The surface this nanobody covers on its target, a bacterial WYL domain-containing protein, is a patch of hydrophobic side chains spread over strands and loops, bordered by acidic residues in one place and arginines in another.

Target sequence: MHNILHDSVDVLATFADRRVRPLHMRWNDRNYTIKNVNLVHTAREGQKKIFYFSVSDIANYFKLRLDSETLEWHLVEVYSS

Starting nanobody: EVQLVESGGGVVQPGGSLRLSCAASGFTLSNYAMYWYRQAAGIERELIASITGRGRTKYVDSVKGRFTISRDNSENTMYLQMNSLRAEDTGLYYCAKVTATLDDSGYLVLKIDYWGQGTLVTVSS

Modelled complex:
């Protein structure tokens, strides 16, 4: 199943580490542990940089969007088996 | 021109409270992630609290339950309410405007765009 979205998500990333790496996410009252970060790429939306993370857990692939200025996360794609 | 001005520091006894302010000019504070750092003498600045553009907050374990970050968008000002203060909270407190960027190796990292000048908090009997 493939869904294209723009949902706000809670992402636990490293807080004390200078690297930004998603570790866990909460979406629709469910928690997901990120097993792999498969790809990171950048885009521009207007004047701001946007970072995209292709990540997976046991059963799902997610595409996460990070606004480089607000540090807000959005879930933009879900692939589940 | 971007400026961050901290205020509200002072001398307080253990168990006391202080509220710090970070007044921002030159940008809209709620469009950016903002951090609070502190620095004790002889050590590096440490991150203690953060707030995202939509107002999501995070705290390090040593201040959880005692410190609360908030903001007033009409005053373009961020706050740090500090309760149950202890001697180890003594230090210079800074606010910072933060963005995500890539380092030279292509890893995503946090960059401090601007620092304030700091406000001194002294917790002593």
């Amino acid at each position: 199943m493939h869904n294209i979205l723009h949902d706000s998500v809670d992402v636990l990333a490293t807080f004390a580490d200078r690297r930004v790496r998603p570790l866990h996410m909460r979406w629709n009252d469910r928690n997901y542990t990120i097993k792999n970060v498969n790809l990171v790429h950048t885009a521009r939306e207007g004047q701001k940089k946007i970072f995209y993370f292709s990540v997976s857990d046991i059963a799902n692939y997610f595409k996460l969007r990070l606004d480089s200025e607000t540090l807000e996360w959005h879930l933009v794609e879900v692939y589940s088996s | 021109e971007v400026q961050l001005v901290e205020s509200g520091g002072g001398v307080v006894q253990p168990g006391g409270s202080l509220r710090l302010s970070c007044a921002a000019s030159g940008f809209t504070l709620s469009n950016y992630a903002m951090y609070w750092y502190r620095q004790a003498a002889g050590i590096e600045r440490e991150l203690i609290a953060s707030i995202t553009g939509r107002g999501r907050t995070k705290y390090v374990d040593s201040v959880k339950g005692r410190f609360t970050i908030s903001r007033d968008n009409s005053e373009n000002t961020m706050y740090l309410q500090m309760n149950s203060l202890r001697a180890e909270d003594t230090g210079l407190y800074y606010c910072a405007k933060v963005t995500a960027t890539l380092d030279d190796s292509g890893y995503l990292v946090l960059k401090i765009d601007y620092w304030g000048q700091g406000t001194l908090v002294t917790v002593s009997s």

All structures here are predicted, and each mutation's effect is computed from them rather than measured. Numbering is sequential along each chain, with no antibody scheme.

At the start, CDR1 and CDR2 sit against the target's Glu69 to Glu72, while CDR3 pairs its backbone with target Arg18 and Val20 and covers Phe51 and Phe53. Each variant is built on the best design so far, the template.

R54G, in CDR2, gives a predicted gain. The arginine lay against target Glu72, but its hydrogen bond to that residue came from the backbone, and glycine keeps it. The side chain seems dispensable, and glycine may let the loop settle more comfortably. This variant becomes the template.

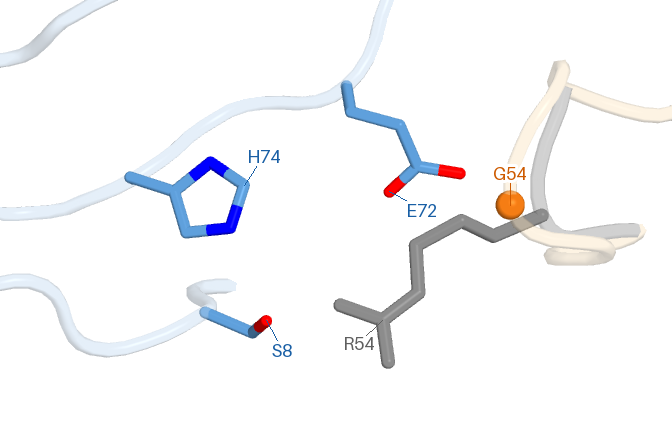
R54G beside target Ser8, Glu72 and His74, with the old side chain in gray, the new residue in orange and the target in blue. Only one of the repeated predictions is pictured each time, with dashes for its possible hydrogen bonds; some don't hold up in repeat predictions, and the text doesn't count them.

N31D+T52E leaves predicted affinity about where it was, and the template stays. Binder position 31 only grazes the target either way. Glu52 trades threonine's hydrogen bond to target Glu72 for a like-charge pairing, and binder Arg56 loses its salt bridge there. New hydrogen bonds from Arg56 and a salt bridge from binder Asp103 to target Arg19 may compensate.

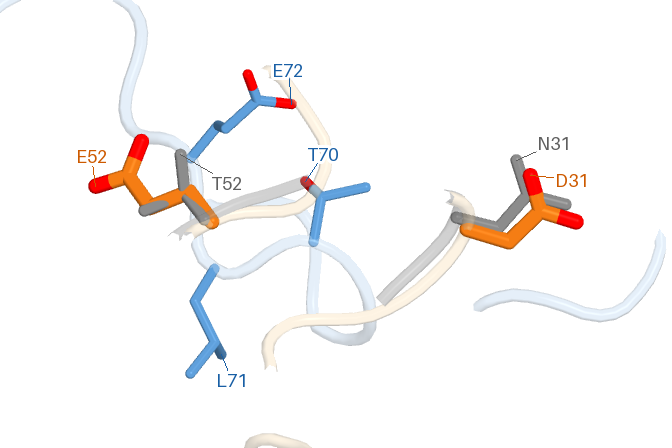
T52E and N31D, with target Thr70, Leu71 and Glu72.

N31S+Y32F, in CDR1, is predicted to bind about as well as the template and is set aside. Ser31 remains peripheral, and Phe32 rests on target Glu69 as tyrosine did, suggesting that the hydroxyl adds little.

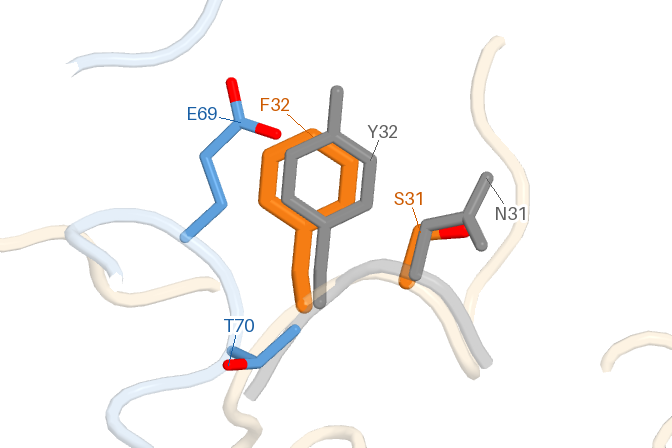
Y32F and N31S near target Glu69 and Thr70.

With A33K+Y107E, predicted affinity decreases sharply. In the template, Ala33 makes a backbone hydrogen bond with target Glu69 and touches Leu71, while CDR3's Tyr107 leans on target Arg19. The variant cannot be placed reliably. A long, charged lysine may fit poorly beside the leucine, but this pair cannot separate the two mutations.

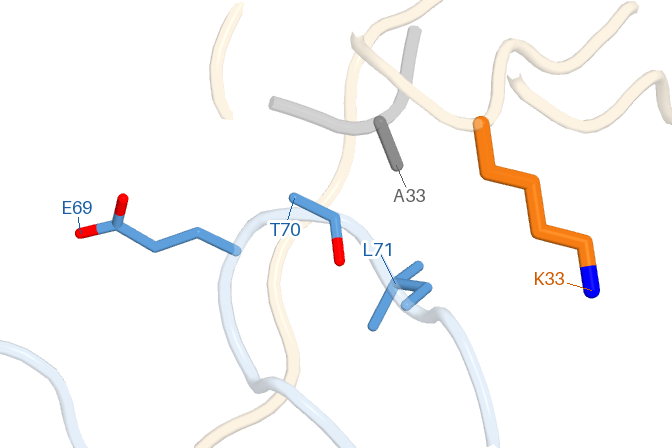
A33K with target Glu69, Thr70 and Leu71.

A33N+L102N brings a large predicted loss, with no trustworthy binding pose. Both mutations put polar amides where nonpolar side chains met the target, at Leu71 and Phe51 respectively. Burying an amide without hydrogen-bond partners is costly, and either could be responsible.

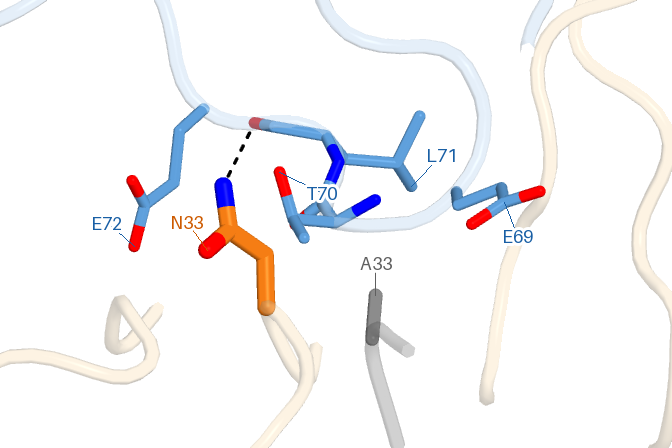
A33N beside target Glu69 through Glu72.

A100V, in CDR3, makes no appreciable difference to predicted binding, so alanine stays. Valine keeps the backbone bond to target Ser68 and reaches Val20, Phe51, Leu66 and Leu71. Binder Leu110, however, loses touch with target Val20 and Leu71, so the hydrophobic contact may simply be redistributed.

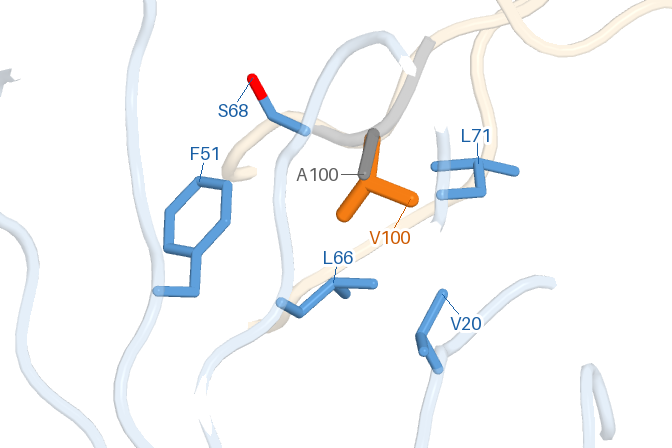
A100V among target Val20, Phe51, Leu66, Ser68 and Leu71.

T52N is predicted to be neutral and is not kept. Asparagine touches target Leu71 instead of bonding to Glu72, which also loses its links to binder Gly54 and Arg56. Those polar contacts may be worth little, perhaps because water can replace them.

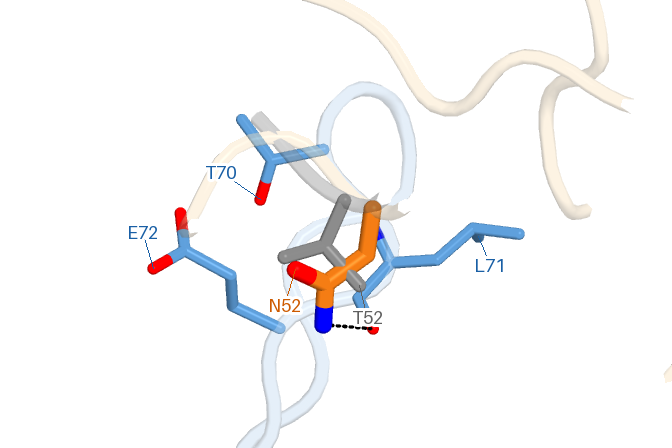
T52N near target Thr70, Leu71 and Glu72.

The A100S variant is expected to be a much weaker binder. Alanine nestled against target Ser68, whereas serine yields no dependable complex to inspect. Since the larger valine is tolerated, the likely trouble is polarity: a hydroxyl beside the target's hydrophobic patch.

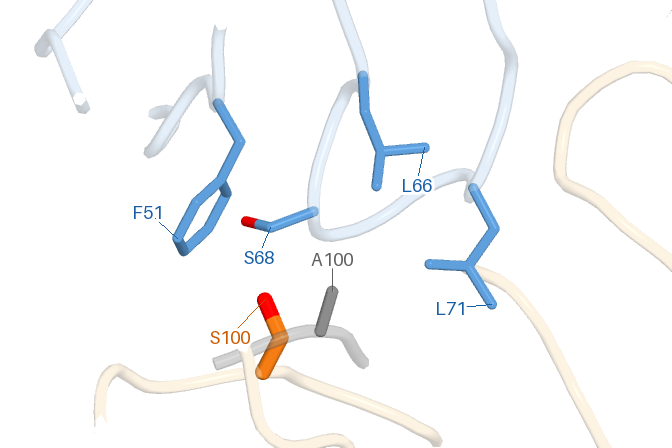
A100S with target Phe51, Leu66, Ser68 and Leu71.

Predicted binding is weaker with L108F. This CDR3 leucine sat on target Val20, Phe51 and Phe53. The ring gives up Phe53 and reaches Val40 and Thr42, while binder Leu110 comes away from target Val20. The extra bulk may unsettle the loop.

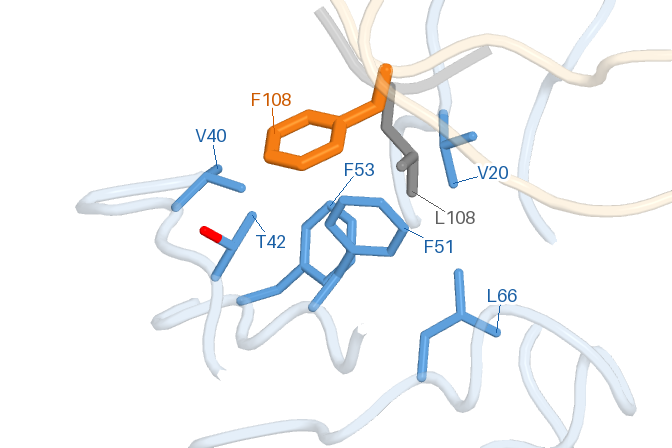
L108F among target Val20, Val40, Thr42, Phe51 and Phe53.

S105D+L108F is predicted to bind worse than the template. Binder position 105 has no lasting target contact before or after. Here Phe108 retains leucine's hydrophobic partners but loses the backbone hydrogen bond to target Val20. Binder Leu110 again leaves that valine, consistent with the ring disturbing its neighbors.

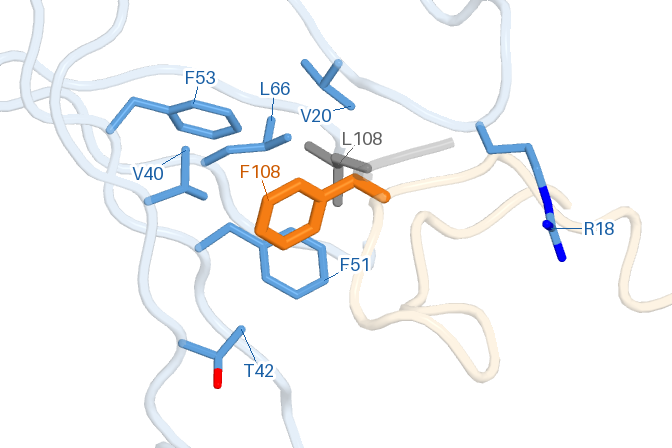
L108F with target Arg18, Val20, Phe51 and Phe53.

Y32R+T101L produces a predicted loss. Arg32 replaces the aromatic contact with target Glu69 by a salt bridge, while binder position 101 still only brushes target Phe51. Pairing charges does not always repay the cost of removing their water, though either mutation could be at fault.

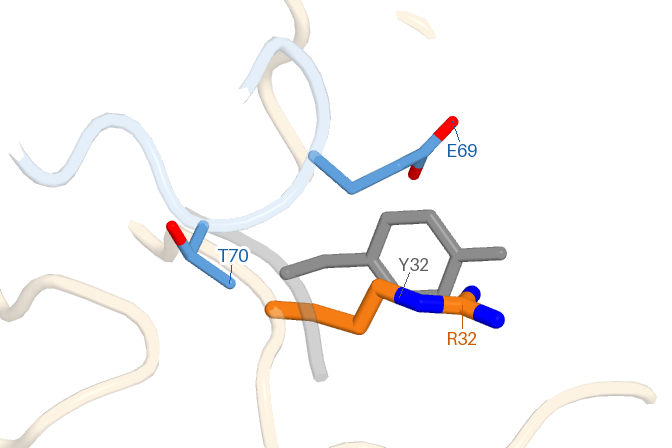
Y32R beside target Glu69 and Thr70.

With G55E, predicted affinity holds steady, and glycine stays. This CDR2 position scarcely reaches target Glu72 in either form. Binder Arg56 settles against Glu72 and binder Asp103 gains a salt bridge to target Arg19, without evident benefit.

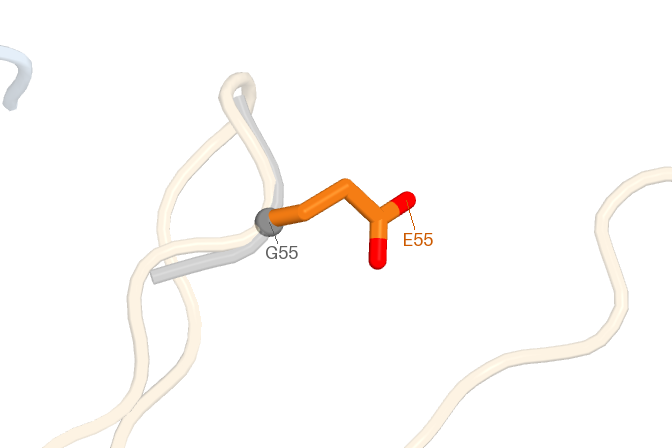
G55E, with no target residue close enough to draw.

With N31S+L108V, predicted affinity increases. Ser31 still just skims target Glu69 and Thr70. Val108 keeps the backbone bond to target Val20 and the contacts with Val20, Phe51 and Phe53, so the contacts do not explain the gain. Compact, beta-branched valine favors an extended backbone and may steady this pairing, but neither mutation is tested alone. Both join R54G in the template.

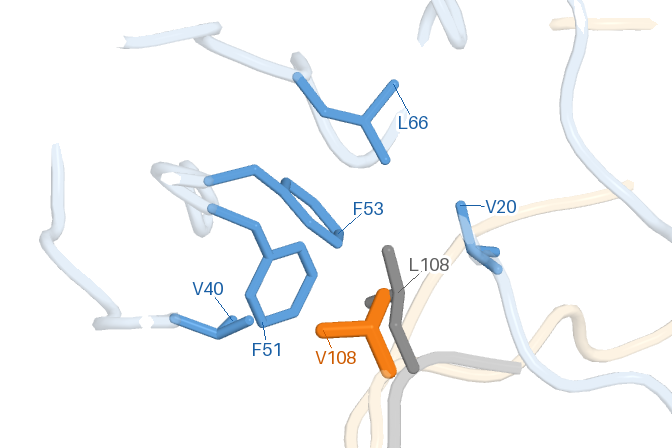
L108V among target Val20, Val40, Phe51, Phe53 and Leu66.

A33Y is predicted to bind worse than this new template. Tyrosine preserves alanine's contacts with target Glu69 and Leu71, but binder Tyr35 loses its hold on that leucine. A large residue here appears to crowd its neighbor.

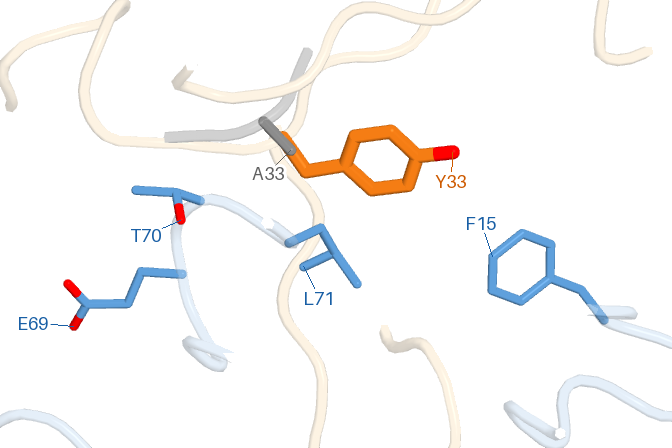
A33Y near target Phe15, Glu69, Thr70 and Leu71.

V108M makes predicted binding far weaker. Methionine keeps all of valine's contacts and adds target Leu66, so no missing contact accounts for the drop. A long, flexible side chain may be costly to hold still, or may support the loop less well.

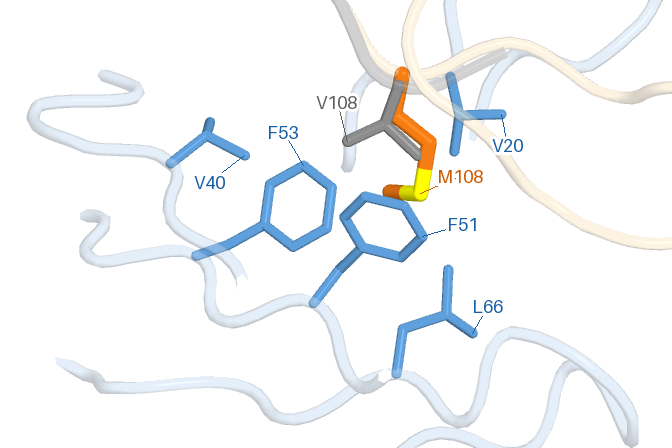
V108M with target Val20, Phe51, Phe53 and Leu66.

Y107E alone leaves predicted binding essentially unchanged and is not adopted. Glutamate lies along target Arg19 as tyrosine did and adds a salt bridge. Its tolerance here points to A33K as the likely cause of the earlier loss with A33K+Y107E, although the template has since changed.

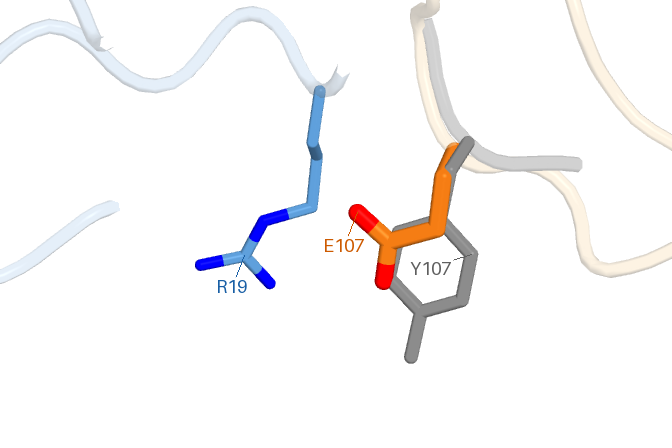
Y107E beside target Arg19.

T52Q brings neither a predicted gain nor a loss, so threonine remains. Glutamine still touches target Glu72 but hydrogen-bonds to the backbone of Leu71 instead. This binder position seems to accept a range of polar residues.

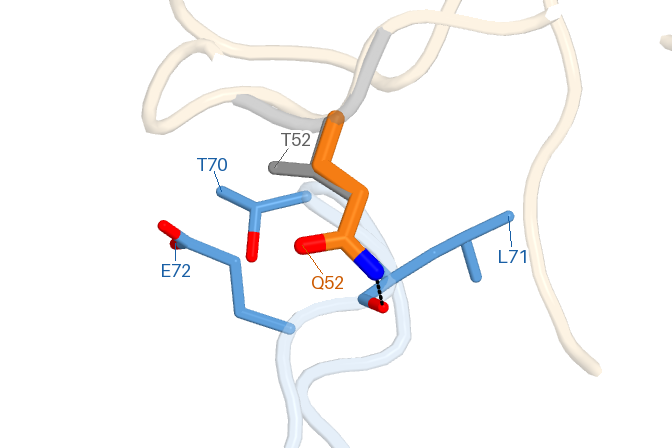
T52Q with target Thr70, Leu71 and Glu72.

Y35W is expected to bind much like the template, which stands. Tryptophan largely withdraws from target Leu71, where tyrosine rested, but binder Val98 now meets that leucine and may make up the difference.

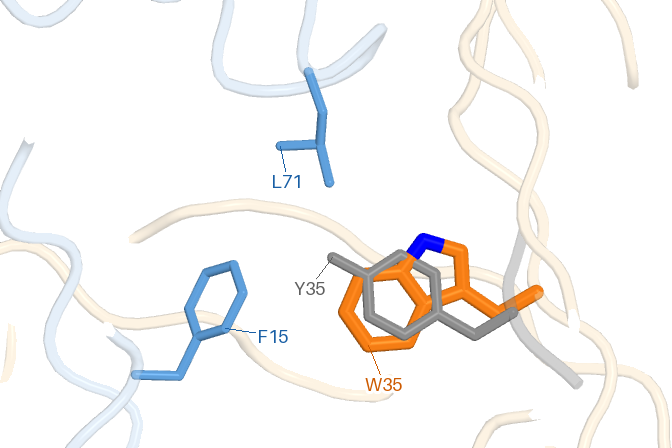
Y35W near target Phe15 and Leu71.

For Y107E+L110H, predicted affinity is about level, and neither mutation is kept. Glu107 hardly reaches target Arg19 this time. His110 retains leucine's backbone bond to target Arg18 and its contacts with Phe15 and Val20, exchanging Leu71 for a hydrogen bond to the backbone of Asp17. Binder Thr52 picks up target Leu71 and binder Leu47 meets target Phe15, which may help balance the changes.

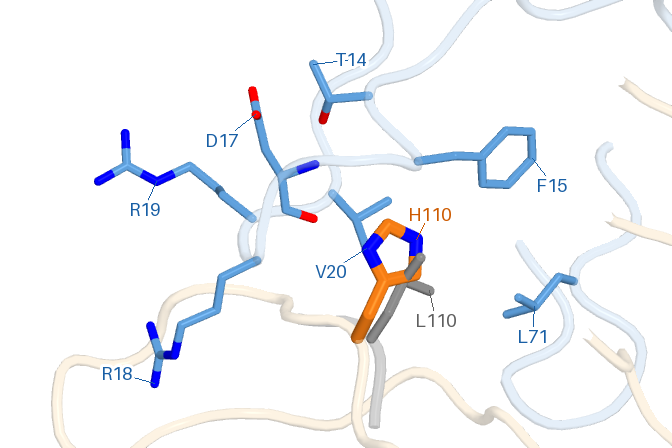
L110H among target Phe15, Asp17, Arg18, Val20 and Leu71.

The best design overall is N31S+R54G+L108V. It is expected to be a much stronger binder than the starting nanobody, although confidence in its modelled interface is only moderate.

Final sequence: EVQLVESGGGVVQPGGSLRLSCAASGFTLSSYAMYWYRQAAGIERELIASITGGGRTKYVDSVKGRFTISRDNSENTMYLQMNSLRAEDTGLYYCAKVTATLDDSGYVVLKIDYWGQGTLVTVSS

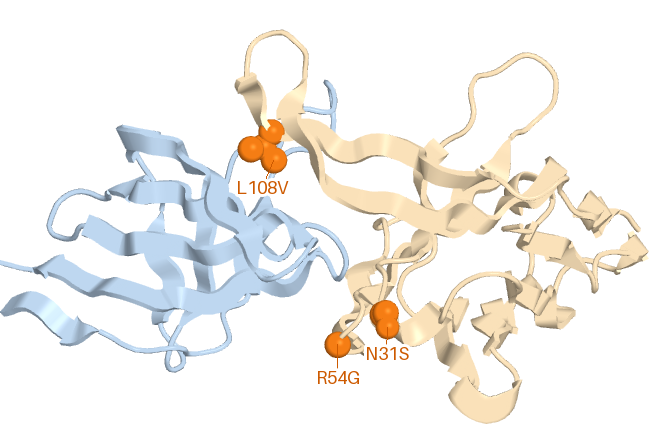
The final complex, with the target in pale blue, the binder in pale orange and the side chains that differ from the start as orange spheres.

Against this target, the predictions favor backbone pairing supported by compact nonpolar side chains. Binder position 33, paired with target Glu69 and touching Leu71, does best as alanine among the residues tried. Position 100, paired with target Ser68, takes alanine or valine but not serine. Position 108, over target Val20, Phe51 and Phe53, is best served by valine, as tested alongside Ser31, with phenylalanine and methionine to be avoided. Binder Leu102 and Leu110 complete the hydrophobic cover, though histidine at 110 is tolerated alongside Glu107.

Around that core, the predictions prefer glycine to arginine at binder position 54, are consistent with keeping an aromatic ring at 32, and allow latitude at 35, 52, 55 and 107. Added salt bridges at the rim bring no predicted gain in these variants. The changes most worth avoiding are extra bulk at 33 and 108, and polar groups where 100, and probably 33, face the hydrophobic patch.